Changing an antibody Fv against an Enterobacterales antirepressor

A tryptophan at the start of a helix marks this site on an antirepressor protein from Enterobacterales. The starting antibody Fv meets its broad ring with both variable domains, VH and VL. All structures and outcomes here come from computation, and none has been measured in the laboratory.

Target sequence, possibly a single domain: MKKSEVLGYFGGVVKTAAALGTSKTTVSMWGEEVPWKWALLIQAVTAGALKYELHIPTVVIPGSDHNPPSNQGGDS

Starting design: VH: QVQLQESGPGLVKPSQTLSLTCSFSGFSLSSSRSGGGWIRQPSGKGLEWLAHIFWAGITFYNPSLKSRLTISKDTSKNQVSLKITSVTAADTAVYFCARESGAVGDTLDWGQGTLVTVSS VL: DIQMTQSTSSLSASVGDRVTITCRASQDIDRMVSWYQQKPGKAVKLLIYYSDKLESGVPSRFSGSGSGTDYTLTISSLQQEDFATYFCLQFKLLSQTFGQGTKLEIK

Modelled complex:
């Protein structure tokens, strides 16, 4: 995930920091790419408009209840 | 002062499930944008990342171990837990819990580690 | 995955020496590296983050440098308390990989 794309989406360093609940110092410290933790948060905040390239399959554990504070929306 | 304390069984027999718990103090899992994770170090070897759980409940696992790992959190107890199924001697290691430190979120606070030995 | 390599596993030095420890990434990590100090029986301590940023409370004799694939940790004048194991951690990708560690021992 490129920093330039993130800044373009939110409208600059200050707006990006506000959207992510962090400081403009943190956002300014990023190099050309966004660290994986912030990239995952940005994907969630943008509802997938910006995507983190790392493909991590959700683990399906036989017999597990997932333990989510889950708000499973219907698939329809 | 942030503190992380690992708790584990010390000795586990092969094929059993290893269960570890990390208790946090000095911050709250429920009110911070922090998550927790686990790292291990086999004797005389390097560090190996195992799993991480975000504040939002999203989990990530080391791909080479994914089928045997389960990470969870209990925000009411301020704890993060790890289970490793079907253990072998290769799972003998010092196990560390960790969390993201501070507002930067790209650095770690570590526990002191707990030794787990897998022996018949 | 990104592999981090510390080619030196053990290094002997004396108090007052200048020590340099290196870490190589298998691909460009855009300075997304942290350096940690590990002593037996103690919590692992952060020294340097984002290649060259000194963590609060860490002595100024510690410094970091590098970009791209090659990174270094330098101790400008080694003190008695600096004998420990040092390792790097990349945080560009989710897998978060560590160098093998460099054990710094008294000569």
């Amino acid at each position: 995930m490129k920093k330039s794309e993130v800044l373009g989406y939110f409208g600059g360093v200050v707006k990006t920091a506000a959207a992510l609940g962090t400081s403009k110092t943190t956002v300014s410290m990023w190099g050309e790419e966004v660290p994986w933790k912030w990239a995952l948060l940005i994907q969630a905040v943008t509802a997938g408009a910006l995507k983190y390239e790392l493909h991590i399959p959700t683990v399906v554990i036989p017999g597990s209840d997932h333990n989510p504070p889950s708000n499973q929306g219907g698939d329809s | 002062q942030v503190q992380l304390q690992e708790s584990g069984p010390g000795l586990v027999k092969p094929s059993q499930t290893l269960s570890l718990t990390c208790s946090f103090s000095g911050f709250s899992l429920s009110s911070s944008r922090s998550g927790g994770g686990w790292i291990r170090q086999p004797s005389g070897k390097g560090l190996e990342w195992l799993a991480h759980i975000f504040w939002a409940g999203i989990t990530f696992y080391n791909p080479s171990l994914k089928s045997r790992l389960t990470i969870s959190k209990d925000t009411s107890k301020n704890q993060v837990s790890l289970k490793i199924t079907s253990v072998t001697a290769a799972d003998t290691a010092v196990y560390f819990c960790a969390r993201e430190s501070g507002a930067v979120g790209d650095t770690l606070d570590w526990g002191q580690g707990t030794l787990v030995t897998v022996s018949s | 995955d990104i592999q981090m390599t510390q080619s030196t596993s053990s290094l002997s030095a004396s108090v007052g020496d200048r020590v340099t420890i290196t870490c190589r990434a298998s691909q460009d990590i855009d300075r997304m590296v942290s350096w940690y100090q590990q002593k037996p029986g103690k919590a692992v301590k952060l020294l340097i983050y984002y290649s060259d940023k000194l963590e609060s409370g860490v002595p100024s004799r510690f410094s970091g440098s590098g970009s791209g694939t090659d990174y270094t940790l330098t101790i400008s004048s080694l003190q008695q308390e600096d004998f420990a194991t040092y390792f790097c951690l990349q945080f560009k990708l989710l897998s978060q990989t560590f160098g093998q560690g460099t054990k710094l021992e008294i000569k």

Numbering is sequential along each chain, not by an antibody scheme. Binder residues are labelled VH or VL, and residues without that label belong to the target.

At the outset, VH F54, VL L94 and VL Q96 surround the tryptophan, W36. VH F60 and VH W55 cover L40 and L41 on the same helix, while VL reaches the preceding stretch from M29 to P35. This design is the first running best, and each trial modifies the running best and is compared with it.

Trial 1. VH R33L + VL D30E + VL L93P + VL L94D makes the modelled interface deteriorate, and the set is dropped. Beforehand, VL D30 hydrogen-bonds to the backbone of E32 and E33, and VL L94 rests on W36, while the other two positions hardly reach the target. The variant has no reliable pose. Proline may distort CDR-L3, or aspartate may sit badly beside W36, but no single change can be blamed.

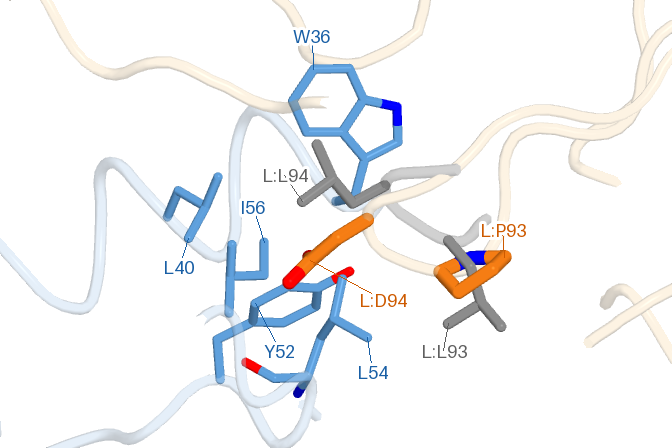
VL L94D and VL L93P are overlaid on the earlier pose near target W36, Y52 and I56, with old side chains gray, new ones orange and target residues blue. Throughout, dashed lines are the polar contacts of just the one model drawn; the description keeps to bonds found in a majority of the models.

Trial 2. With VH Y61F, the modelled interface stays about the same. Neither ring makes lasting contact with the target, which may be why the hydroxyl is dispensable. The pose shifts, bringing VH I58 against A44 and taking VL D30 off E32. Tyrosine stays.

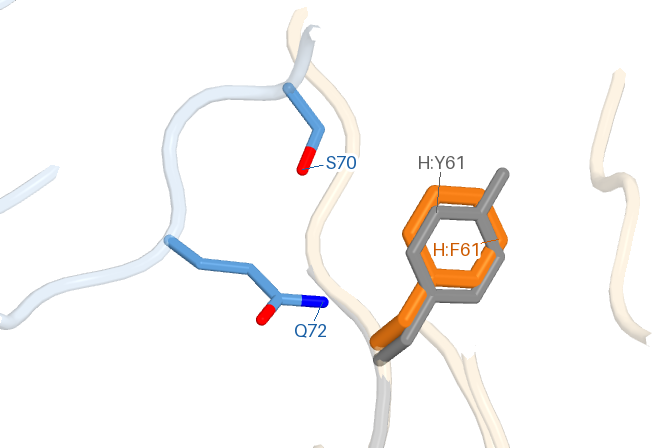
VH Y61F is shown with target S70 and Q72.

Trial 3. VH Y61P + VH D106G + VL F91L + VL L93Y is set aside because the modelled interface deteriorates. Of the original residues, only VL F91 packs firmly, against P35. Aromatic rings suit proline's flat face, so leucine might be a poorer partner, and the new proline and glycine could alter the VH loops. Without a trustworthy pose, these remain guesses.

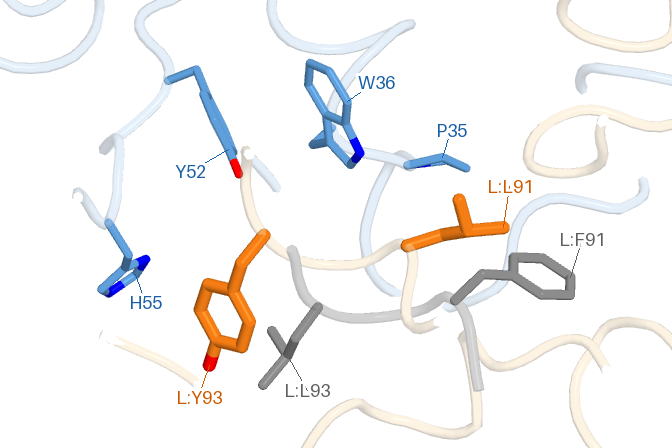
VL L93Y and VL F91L appear with target P35, W36, Y52 and H55.

Trial 4. VH G102L improves the modelled interface and joins the running best. Glycine has no steady contact, whereas leucine packs against K37 and W38 and hydrogen-bonds to W38 through its backbone. The pose shifts, and VH V104 gives up its own backbone bond to W38. The gain probably comes from covering the tryptophan and the greasy stem of the lysine with a hydrophobic side chain.

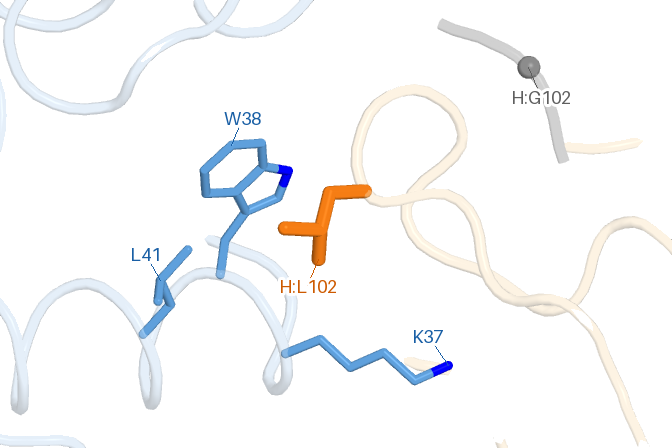
VH G102L is shown beside target K37, W38 and L41.

Trial 5. After VH H52F, the modelled interface deteriorates, so histidine remains. It packs on K37, while phenylalanine only grazes W36, and in the shifted pose VH W49 loses its contact with W36. A smaller, polar ring seems better suited to the space beside the lysine.

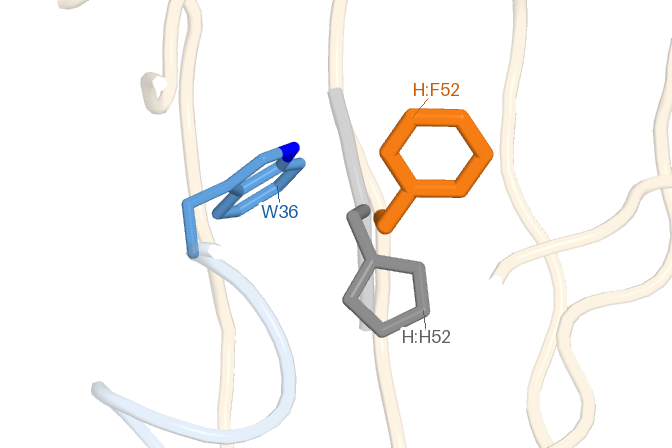
VH H52F is drawn with target W36.

Trial 6. VH V104W causes the modelled interface to deteriorate and is not kept. Valine has no persistent target contact at this stage, and tryptophan yields no dependable pose. The large ring may crowd CDR-H3, but the contacts offer no explanation.

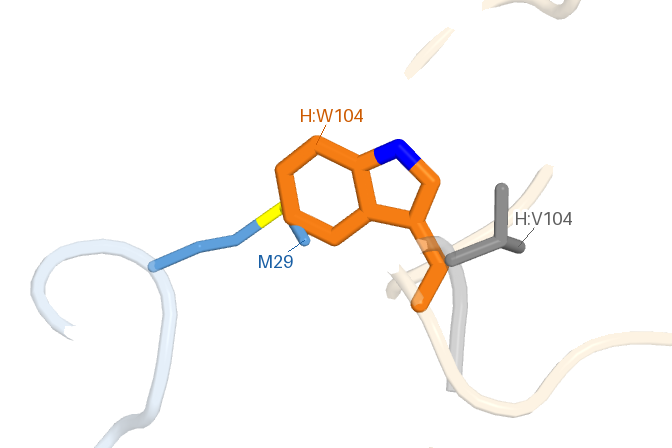
VH V104W is overlaid on the earlier pose near target M29.

Trial 7. VL L94E improves the modelled interface greatly and is carried forward. Leucine packs on W36 and bonds to Y52 through its backbone. Glutamate still lies against W36, but also packs on Y52, H55 and I56 and hydrogen-bonds to Y52 and to both the side chain and backbone of H55. Its stem apparently preserves the packing while its carboxylate reaches polar partners that leucine cannot use. The shorter aspartate of trial 1 came with other changes, so it does not establish a length requirement. The pose also shifts: VH R33 and VH S34 gain bonds to D75 in the target's tail, and VL K92 loses its backbone bond with W36.

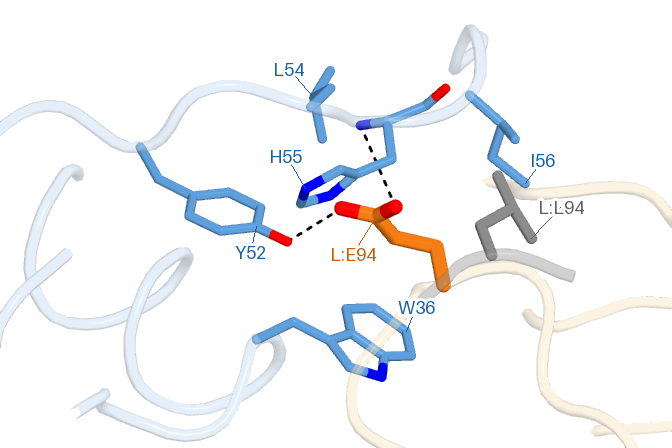
VL L94E is shown among target W36, Y52, L54, H55 and I56.

Trial 8. VH S31T leaves the modelled interface essentially unchanged, and serine stays. Serine brushes S70 and N71, and threonine brushes P69 and S70. The added methyl group seems to find little to grip at this edge.

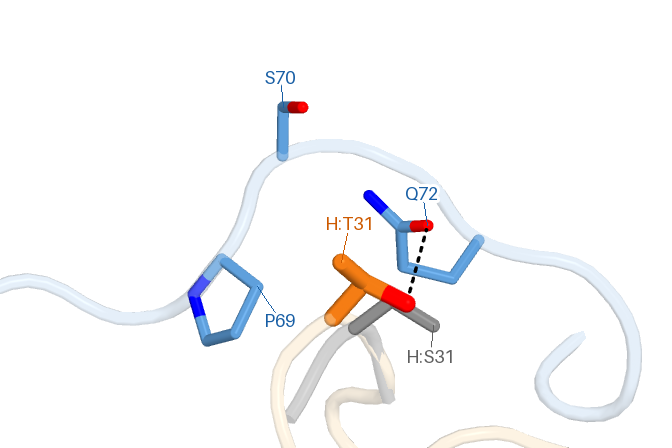
VH S31T appears with target P69, S70 and Q72.

Trial 9. Under VH A56N + VH S101T + VH A103I + VL M32Y, the modelled interface deteriorates sharply, and none is retained. VL M32 packs on E33, V34 and P35; the tyrosine packs on W30 and P35 and bonds to the backbone of G31 and E33. In VH, however, isoleucine loses alanine's contact with S76, and the asparagine and threonine contribute little. The pose moves, breaking the bonds from VH R33 to G21 and VH S34 to D75. These losses may outweigh the new bonds, though their cause is not isolated.

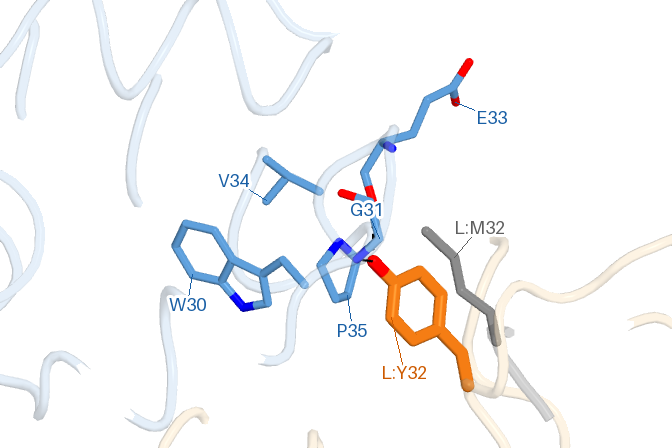
VL M32Y is shown with target W30, G31, E33, V34 and P35.

Trial 10. The modelled interface deteriorates with VH A56N + VH I58L + VH G105H + VL S95N, so the running best stands. VH L58 packs on L40 and V60, where isoleucine made only glancing contacts. The new VH asparagine and histidine merely skim the target, and VL N95 touches I56 as serine did. Meanwhile, VH W55 leaves L40 and VH R33 loses its backbone bond to D75. New packing may therefore come at the expense of established contacts.

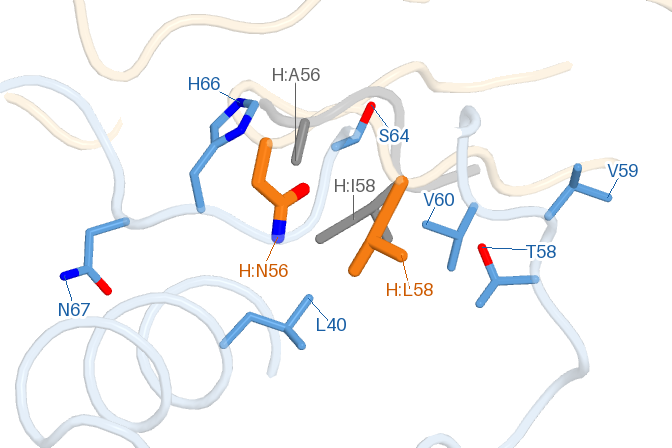
VH I58L and VH A56N are drawn near target L40, V60, S64 and H66.

Trial 11. VL S95Q makes no appreciable difference to the modelled interface and is not adopted. Both side chains pack on I56, and the longer amide finds no hydrogen-bond partner on the target. Added contacts elsewhere, including VH T59 against I61, bring no clear benefit.

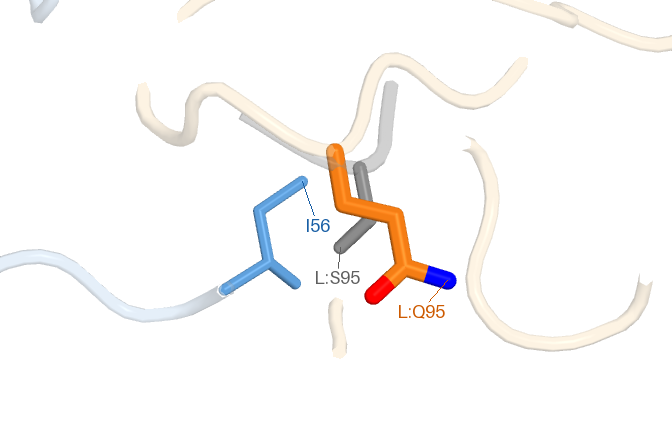
VL S95Q is shown beside target I56.

Trial 12. VH F54H makes the modelled interface deteriorate, and phenylalanine is kept. It packs on W36 and K37, while histidine packs on W36 and L40. The pose shifts, costing VH R33 its bonds to G21 and D75, and VH S34 its bond to D75. A smaller, more polar ring may seat VH less well on this largely hydrophobic patch.

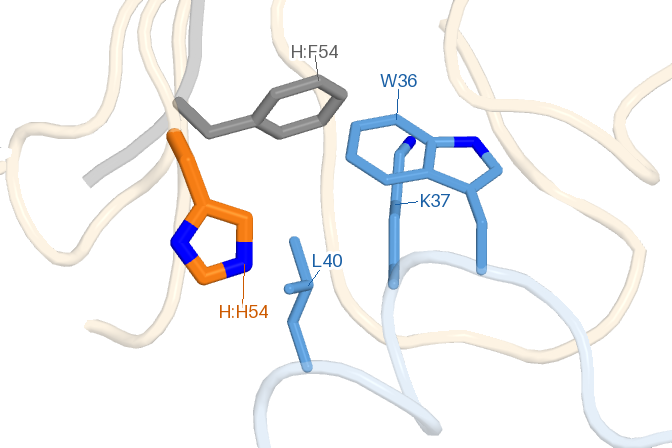
VH F54H appears with target W36, K37 and L40.

Trial 13. With VH F54A, the modelled interface deteriorates, and the change is discarded. Alanine gives up the packing on W36 and K37 and scarcely reaches L40. VH W55 loses L40, and the bonds from VH R33 and VH S34 to D75 disappear again. Both replacements suggest that a full-sized hydrophobic ring here positions the neighbouring loops.

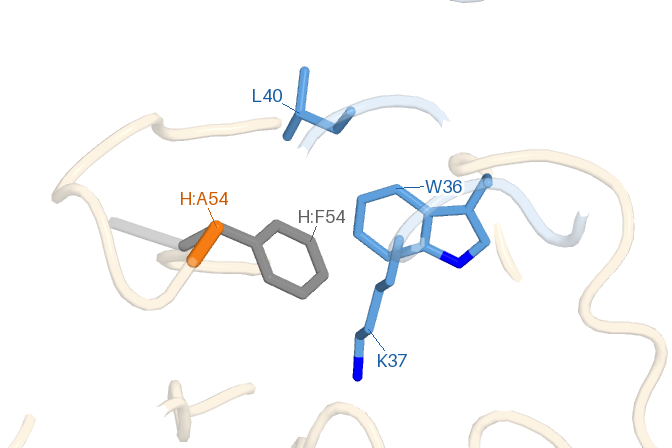
VH F54A is shown with target W36, K37 and L40.

Trial 14. VH R33H is passed over, as the modelled interface deteriorates. Arginine bonds to the backbone of L20 and G21, packs on L41 and P69, and uses its own backbone to bond to D75. Histidine keeps the L20 bond and touches G21, but loses the rest. It probably lacks the reach and the multiple hydrogen-bond donors that let arginine span these parts of the target.

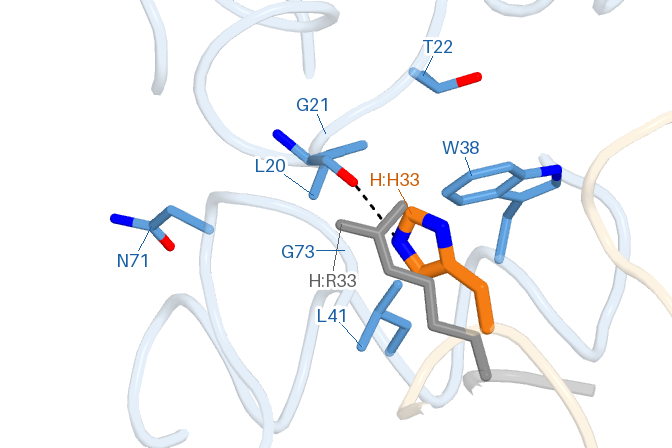
VH R33H is drawn near target L20, G21, W38 and L41.

Trial 15. The modelled interface holds roughly level with VH S31H, so serine remains. A backbone-to-backbone bond with G73 replaces the light contacts with S70 and N71, while VL L93 loses its backbone bond to W36. As with threonine, side-chain identity seems to matter little here.

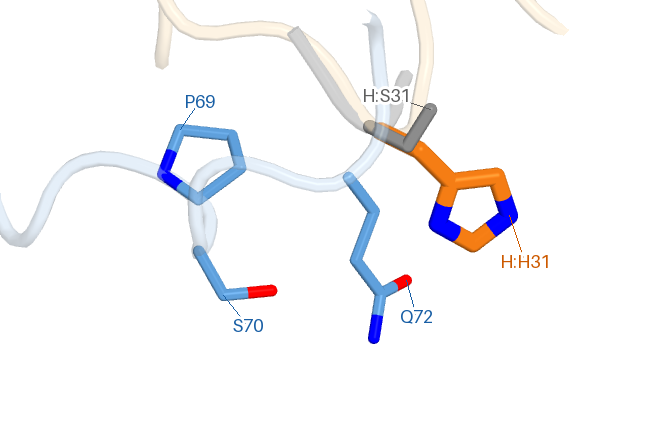
VH S31H appears with target P69, S70 and Q72.

Trial 16. VH E100D + VL M32Y + VL K92Y + VL L93D improves the modelled interface and becomes the running best. VH D100 keeps glutamate's salt bridge with K37, and VH D106 now forms one too. VL Y32 packs on W30, E33 and P35 and adds bonds to the backbone of G31 and E33. VL Y92 trades lysine's salt bridge with E33 for packing and restores the backbone bond with W36. VL D93 preserves leucine's contacts with W36 and H55. The credit belongs to the set: VL M32Y made the same bonds in trial 9, with a very different result.

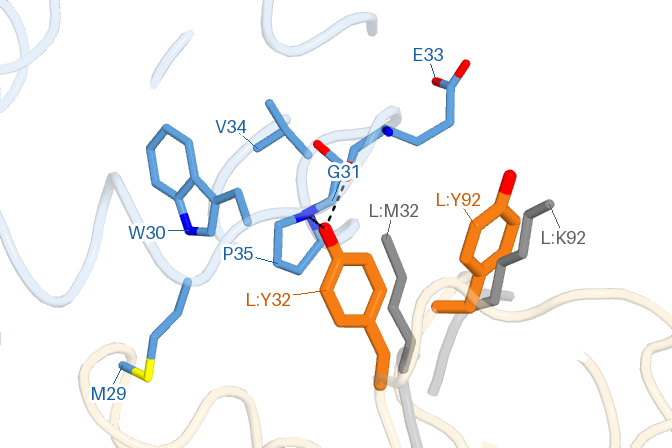
VL M32Y and VL K92Y are shown along target W30, G31, E33 and P35.

The best design overall combines VH E100D + VH G102L with VL M32Y + VL K92Y + VL L93D + VL L94E. Its modelled interface is confidently predicted and greatly improved over the start.

Final design: VH: QVQLQESGPGLVKPSQTLSLTCSFSGFSLSSSRSGGGWIRQPSGKGLEWLAHIFWAGITFYNPSLKSRLTISKDTSKNQVSLKITSVTAADTAVYFCARDSLAVGDTLDWGQGTLVTVSS VL: DIQMTQSTSSLSASVGDRVTITCRASQDIDRYVSWYQQKPGKAVKLLIYYSDKLESGVPSRFSGSGSGTDYTLTISSLQQEDFATYFCLQFYDESQTFGQGTKLEIK

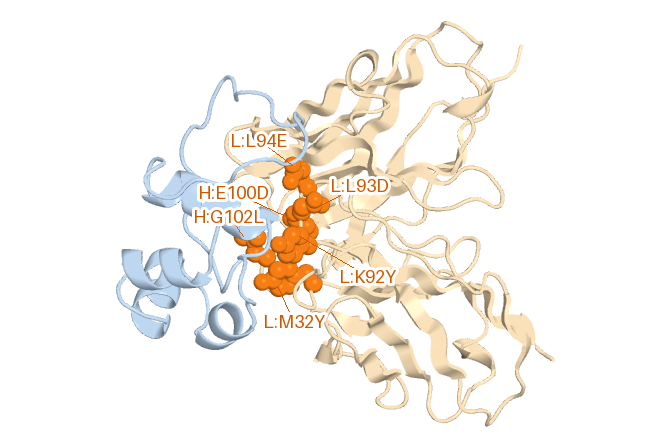
The final complex shows the target in pale blue and the binder in pale orange, with side chains that differ from the start as orange spheres.

The predictions favor hydrophobic cover for the helix bearing W36, K37, W38, L40 and L41: phenylalanine at VH 54, supported by VH W55 and VH F60, and leucine at VH 102. Around that core, they favor polar side chains with reach, especially glutamate at VL 94 for Y52 and H55, and arginine at VH 33 for the backbone of L20 and G21. Acidic residues at VH 100 and 106 pair with K37, and aromatics at VL 32, 50, 91 and 92 line the stretch from M29 to P35, although none of these is tested alone.

The predictions argue against shrinking VH F54, shortening VH R33, or introducing phenylalanine at VH 52 or tryptophan at VH 104. The single changes tried at VH 31, VH 61 and VL 95 offer little.